# Mutating a minibinder against the exodeoxyribonuclease 7 small subunit

The target is the small subunit of bacterial exodeoxyribonuclease 7.

Target sequence: MTDRKSSLAKMFAELEAITAEFETGQIDLEAGLPKFKRGLQLAKILKKRLAQLENEIEEIKTEEVKIPKVHT

Starting binder sequence: MKKIIKKELLIPILKELKEEAIELAKEIVKLITKLMKKAGPKEKRDLGRLYFLIKRFERTVEKFAPEEIEELEEEIEELEKKEKKKKKKN

Predicted starting complex, target first:
Amino acid sequence: MTDRKSSLAKMFAELEAITAEFETGQIDLEAGLPKFKRGLQLAKILKKRLAQLENEIEEIKTEEVKIPKVHT
Amino acid sequence: MKKIIKKELLIPILKELKEEAIELAKEIVKLITKLMKKAGPKEKRDLGRLYFLIKRFERTVEKFAPEEIEELEEEIEELEKKEKKKKKKN
Repeated sequence: MTDRKSSLAKMFAELEAITAEFETGQIDLEAGLPKFKRGLQLAKILKKRLAQLENEIEEIKTEEVKIPKVHT
Repeated sequence: MKKIIKKELLIPILKELKEEAIELAKEIVKLITKLMKKAGPKEKRDLGRLYFLIKRFERTVEKFAPEEIEELEEEIEELEKKEKKKKKKN
């Protein structure tokens, strides 16, 4: 298990908390702007992590096909 | 007065952030869809939860401060009309 999996779960939870705050409709513009910036930052990091996962899955798939692990 | 000046500065920033967030949400949904094709059952569940969270975030982005933005847009429209009147008289 890597620290990145734990970090992704924390970012998901933080983004969910920010989203829930906005869903209450009780955030004014001044308080909302920094939370909006944080939510956008989290979404950018999540996007980058998802793109990395997509690349890692492609690499694993290619290596499994090309490298026989059974019986050398 | 400080409150009014803060609103005038904050609303254009918010509009740019809203546009950026909506575009980013669309890009994330595309990535989730690609990953869903290769995901196992556990990962599909996690990706589904993320998909719905991103859609919730997108909706809150669209709905945040709509009255304040509408008021600013009306003010800009009024200023543009005044500028057009000045140009016609000159």

Every structure and every judgment about binding here comes from computation, not from experiment.

## 1. Lys38 to Arg

Should mutating the binder's Lys38 to Arg be considered a downgrade from the parent, the leading design at each step? No, it is predicted to be a lateral move, so the starting design remains the parent.

Lys38, on the binder's first helix, rests against the target's Ile57, and arginine does the same. Both offer a hydrocarbon stem with a positive tip, so they plausibly serve this spot equally well.

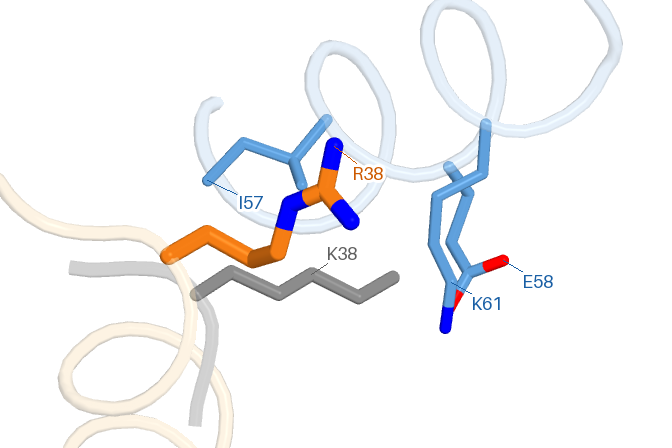
Binder Lys38 to Arg beside target Ile57, Glu58 and Lys61, with the old side chain gray, the new one orange and the target's residues blue. Each close-up shows one of several predicted models, with close polar atoms joined by dashes; some don't hold up in repeat predictions, and the text doesn't count them.

## 2. Glu27 to Asp

How does Glu27 to Asp affect the bound state? Its modelled stability is essentially unaltered, and the parent stays.

Glu27, on the first helix, lies against the target's Lys47 and forms a salt bridge with it. Aspartate is one carbon shorter but preserves both interactions, probably because the flexible lysine can reach either acid.

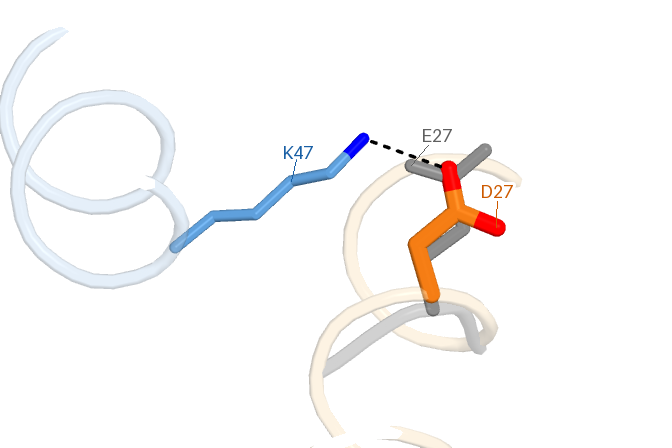
Binder Glu27 to Asp, shown with target Lys47.

## 3. Leu24 to Trp and Leu53 to Ser

What is the call on Leu24 to Trp with Leu53 to Ser: keep, cut or indifferent? Cut, since predicted binding is far worse.

On the first helix, Leu24 meets the target's Ala43, Lys44 and Lys47; tryptophan trades Ala43 for Leu40. On the second helix, the binder's Leu53 covers the target's Phe12, Leu15 and Glu16. Serine stays in touch with Phe12 and hydrogen-bonds to Glu16, but loses Leu15. A small polar group probably covers this oily patch poorly, although the bulky tryptophan could also be responsible.

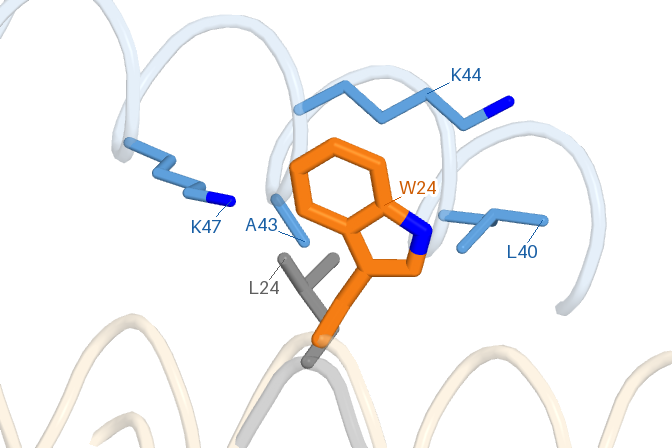
Binder Leu24 to Trp among target Leu40, Ala43, Lys44 and Lys47.

## 4. Arg49 to Lys

Is the Arg49 to Lys variant a step down from the parent? No, it is computed to be about level, and it is not carried forward.

Arg49, on the second helix, leans on the target's Phe12, as does lysine. This contact apparently has no special need for arginine's flat guanidinium group.

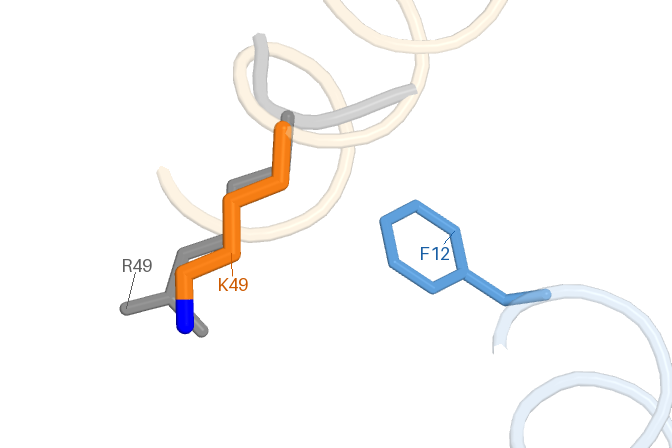
Binder Arg49 to Lys next to target Phe12.

## 5. Ala21 to Ile and Thr60 to Leu

What do Ala21 to Ile and Thr60 to Leu together do to the bound state? They leave its predicted stability much as it was, so neither is adopted.

Ala21, on the first helix, only grazes the target's Leu40, whereas isoleucine settles against both Leu40 and Phe36. On the second helix, Thr60 touches the target's Phe22 and Glu23, and leucine adds Thr19. Meanwhile, the binder's Leu50 loses the target's Phe12. Gains and losses may cancel here: enlarging side chains does not automatically improve an interface.

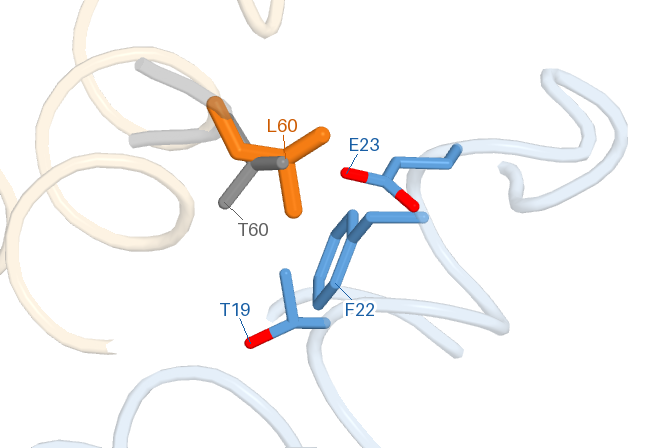
Binder Thr60 to Leu with target Thr19, Phe22 and Glu23.

## 6. Pro41 to Gly and Arg49 to Met

Should Pro41 to Gly with Arg49 to Met be kept, cut or met with indifference? Indifference fits, because expected binding is flat, and the parent stands.

Position 41, at the start of the second helix, has no lasting contact with the target as either proline or glycine. Methionine at 49 retains the target's Phe12, suggesting that a long side chain suffices there even without a charge. Elsewhere, the salt bridge from binder Lys6 to target Glu30 disappears at no evident net cost.

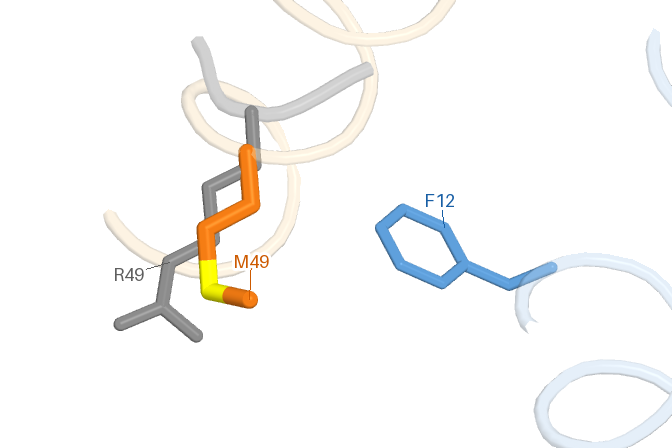
Binder Arg49 to Met next to target Phe12.

## 7. Leu24 to Val and Leu53 to Met

Does combining Leu24 to Val with Leu53 to Met amount to a downgrade? No, the prediction is a sideways move, and the parent is unchanged.

Valine at 24 retains the target's Ala43, Lys44 and Lys47 and adds Leu40. Methionine at 53 retains the target's Phe12, Leu15 and Glu16 and adds Thr19. The binder's Glu20 also moves against target Lys44. Unlike the tryptophan and serine pair, these replacements are both moderately sized and nonpolar, which may be why they are tolerated.

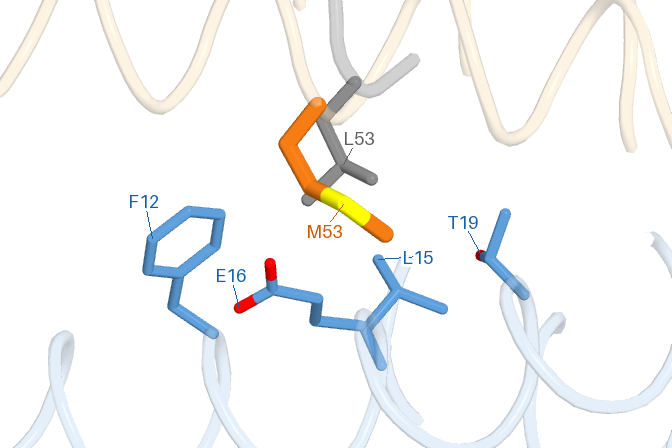
Binder Leu53 to Met among target Phe12, Leu15, Glu16 and Thr19.

## 8. Thr60 to Val

How would you describe the effect of Thr60 to Val on the bound state? The modelled complex is stabilised, and this variant becomes the parent.

Valine preserves threonine's contacts with the target's Phe22 and Glu23 and gains Thr19. The two side chains have nearly the same shape, but valine carries a methyl in place of the hydroxyl, which should suit the Phe22 ring. Leucine also reached Thr19, with no net benefit when paired with Ala21 to Ile, so compact shape may matter as well as nonpolar character.

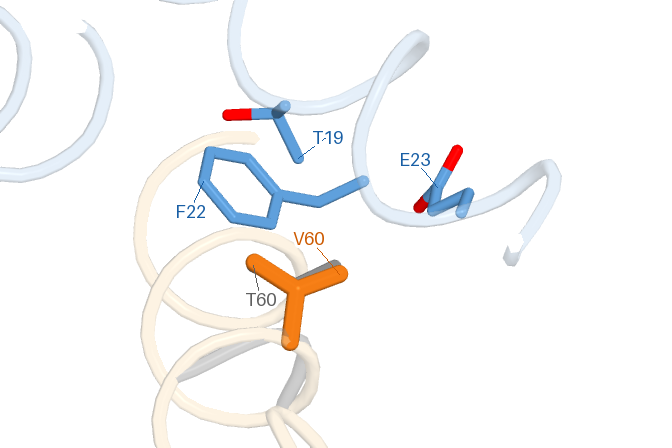
Binder Thr60 to Val with target Thr19, Phe22 and Glu23.

## 9. Leu35 to Ile and Glu74 to Ala

Keep, cut or indifferent on Leu35 to Ile with Glu74 to Ala? Indifferent, as computed binding hardly moves, and the Val60 parent stays.

On the first helix, leucine and isoleucine at 35 both meet the target's Leu50, Leu53 and Glu54, so either branching pattern seems to fit. Position 74, on the second helix, makes no sustained contact with the target before or after. The binder's Lys34 picks up target Glu54 without a clear benefit.

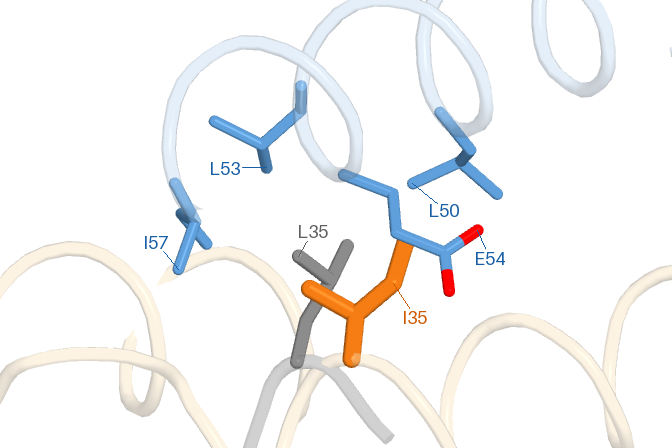
Binder Leu35 to Ile near target Leu50, Leu53, Glu54 and Ile57.

## 10. Leu31 to Ala and Leu53 to Val

Should Leu31 to Ala with Leu53 to Val count as a downgrade? Yes, predicted binding is worse, and both mutations are dropped.

Leu31, on the first helix, touches the target's Leu50 and Ala51, while alanine reaches only Leu50. In this parent, the binder's Leu53 spans target Phe12, Leu15, Glu16 and Thr19; valine gives up Phe12 and Thr19. A new salt bridge from binder Lys38 to target Glu54 does not make up the difference. Both mutations remove nonpolar bulk, a likely cause, but their shares cannot be separated.

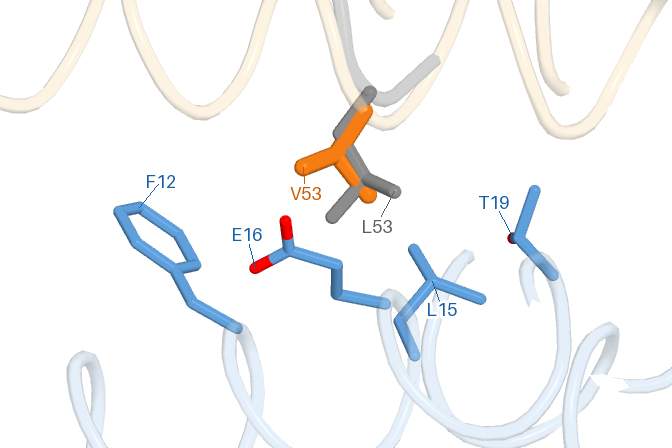
Binder Leu53 to Val among target Phe12, Leu15, Glu16 and Thr19.

## 11. Lys87 to Val

What happens to the bound state when Lys87 becomes Val? It is predicted to be about as stable as before, so the parent is retained.

Position 87 lies near the far end of the second helix. Neither side chain has a persistent contact with the target, which fits the lack of effect.

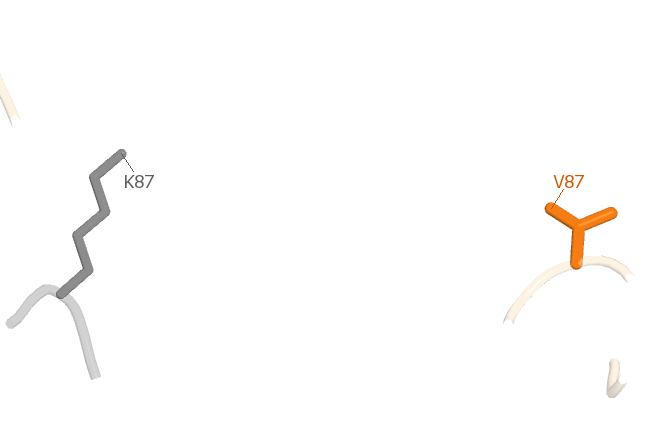
Binder Lys87 to Val, with the old binder laid onto the new pose and no target residue close enough to draw.

## 12. Ile28 to Val and Leu53 to Tyr

Is Ile28 to Val with Leu53 to Tyr one to keep, cut or shrug at? Cut, because modelled binding falls sharply.

Ile28, on the first helix, sits against the target's Ala43 and Lys47, and the shorter valine loses Ala43. Tyrosine at 53 holds only the target's Glu16, abandoning Phe12, Leu15 and Thr19. The binder's Arg49 also parts from Phe12. The rigid ring may fail to fit where leucine and methionine do, though the trimming at 28 could contribute too.

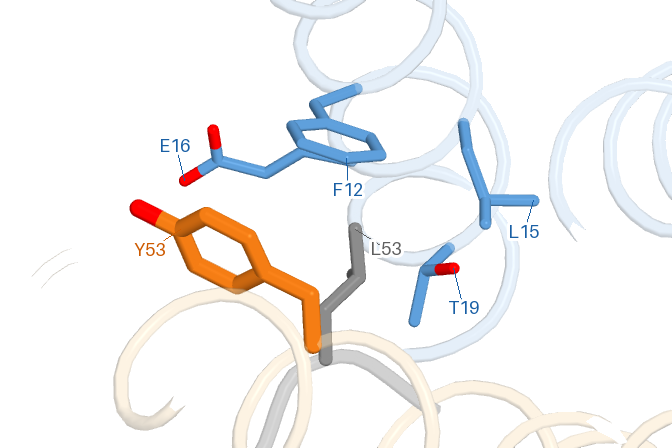
Binder Leu53 to Tyr, shown with target Phe12, Leu15, Glu16 and Thr19.

## 13. Lys18 to Leu and Leu31 to Phe

Is the variant carrying Lys18 to Leu and Leu31 to Phe a downgrade? No, it is a predicted upgrade and becomes the parent.

Lys18, on the first helix, rests on the target's Phe36, which leucine merely brushes. Phenylalanine at 31 retains the target's Leu50 and Ala51 and extends to Lys47 and Glu54. Nearby, binder Leu17 gains target Phe36 and Leu40, binder Glu20 gains target Lys44, and binder Leu14 loses Phe36. The benefit could come from the ring's wider coverage, from taking a charge away from Phe36, or from both.

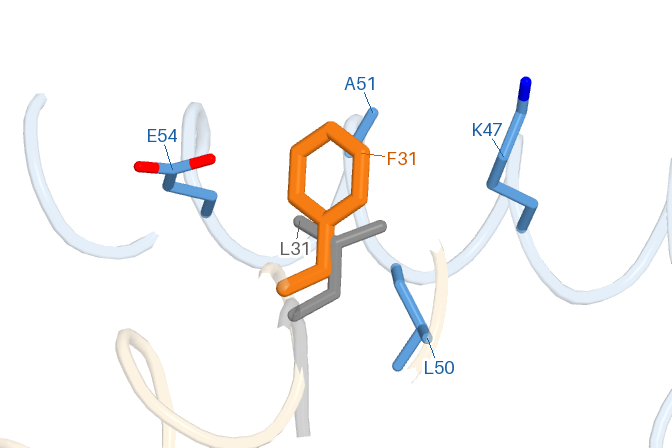
Binder Leu31 to Phe among target Lys47, Leu50, Ala51 and Glu54.

## 14. Phe57 to Leu

How does the bound state respond to Phe57 to Leu? It is strongly destabilised in the prediction, so Phe57 stays.

From the second helix, Phe57 reaches the target's Leu15, Phe36 and Gly39. Leucine makes only glancing contact with Leu15 and Thr19. Other binder residues slip too: Arg56 and Val60 lose target Thr19, and Phe64 loses target Asp28. Glycine has no side chain, so Gly39 probably leaves a hollow that a ring fills and leucine cannot. As the sole mutation, this one accounts for the drop.

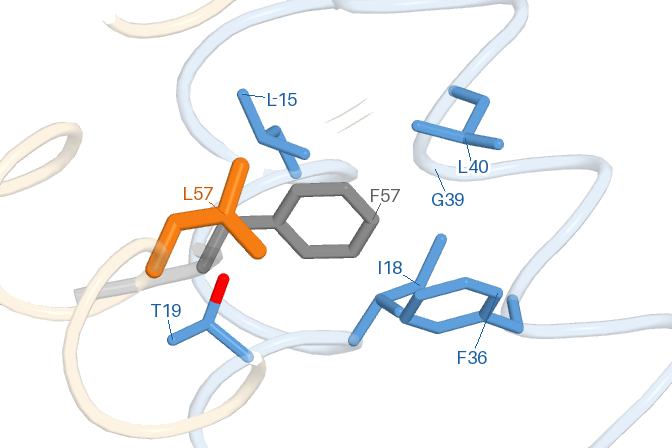
Binder Phe57 to Leu, shown with target Leu15, Ile18, Thr19, Phe36, Gly39 and Leu40.

## 15. Leu24 to Arg and Val60 to Pro

Where does Leu24 to Arg with Val60 to Pro belong: keep, cut or indifferent? Cut, as expected binding is far worse.

In the parent, Leu24 meets the target's Ala43, Lys44 and Lys47, while Val60 meets its Thr19, Phe22 and Glu23. The variant cannot be placed reliably on the target, so its contacts offer no explanation. Chemistry suggests two possibilities: arginine brings positive charge toward the target's lysines, and proline breaks backbone hydrogen bonding within the second helix.

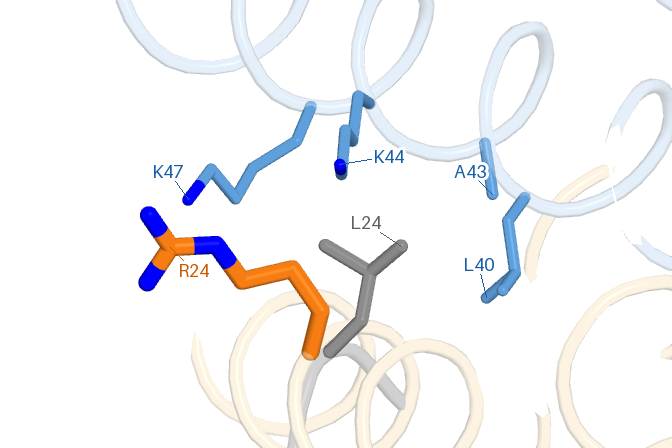
Binder Leu24 to Arg near target Leu40, Ala43, Lys44 and Lys47, with the variant laid onto the parent's pose.

## 16. Phe31 to Ile and Ala39 to Val

Should Phe31 to Ile with Ala39 to Val be regarded as a downgrade? No, it is computed to be an upgrade, and both mutations are carried forward.

Isoleucine at 31 retains only the target's Leu50, releasing Lys47, Ala51 and Glu54. Ala39, in the loop between the binder's helices, has no regular partner on the target, while valine lightly touches Ile57. Binder Ile32 gains target Leu50, and binder Lys34 gains target Glu54. The smaller residue at 31 may let its neighbors settle closer, but the contacts do not clearly explain the gain or assign it to either mutation.

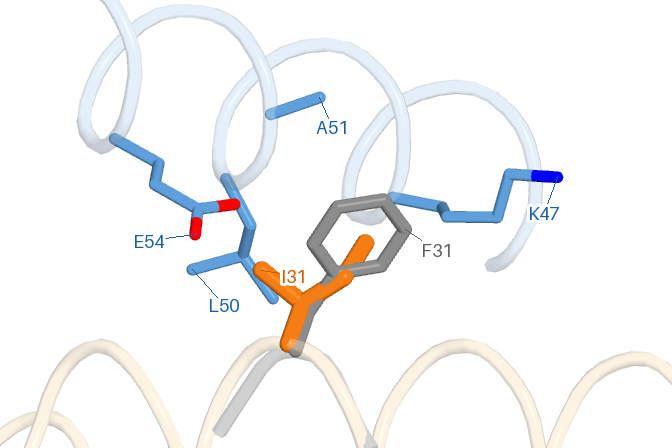
Binder Phe31 to Ile, shown with target Lys47, Leu50, Ala51 and Glu54.

## What the predictions favor

Variant 16 is the best design overall, with a confidently modelled interface and far better predicted binding than the start. Its net mutations are Lys18 to Leu, Leu31 to Ile, Ala39 to Val and Thr60 to Val.

Final binder sequence: MKKIIKKELLIPILKELLEEAIELAKEIVKIITKLMKKVGPKEKRDLGRLYFLIKRFERVVEKFAPEEIEELEEEIEELEKKEKKKKKKN

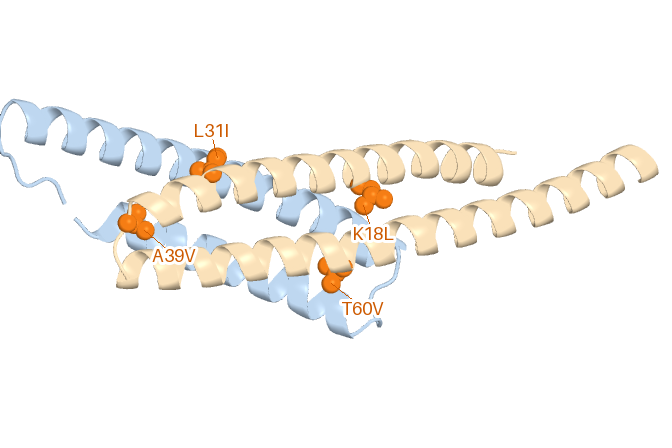
The whole final complex, with the target pale blue, the binder pale orange and the side chains that differ from the start as orange spheres.

The predictions favor two helices presenting well-fitted nonpolar side chains. The clearest evidence lies on the binder's second helix: an aromatic ring at 57 for the target's Leu15, Phe36 and Gly39, and a compact valine at 60 beside its Thr19 and Phe22. Binder position 53 appears to suit leucine or methionine, long enough to span target Phe12, Leu15 and Thr19. The binder's Phe64 covers target Phe22, Leu29 and Phe36, though it is never varied.

On the first helix, the models favor leucine or valine at 24 and isoleucine at 28, facing target Ala43 and Lys47. Target Leu50 takes substantial nonpolar partners at binder positions 31, 32 and 35. Leu18 and Val39 belong to improved variants, but neither is tested alone.

Salt bridges complement this core: binder Glu20 and Glu27 pair with target Lys44 and Lys47, binder Lys38 with target Glu54 and Glu58, and binder Arg56 with target Glu16 and Glu23. Conservative swaps at binder positions 27, 38 and 49 make little predicted difference.

Above all, the predictions argue against shrinking the binder's Phe57 to leucine. Less certainly, because each comes paired with another mutation, they disfavor serine, valine or tyrosine at 53, tryptophan or arginine at 24, valine at 28, alanine at 31 and proline at 60.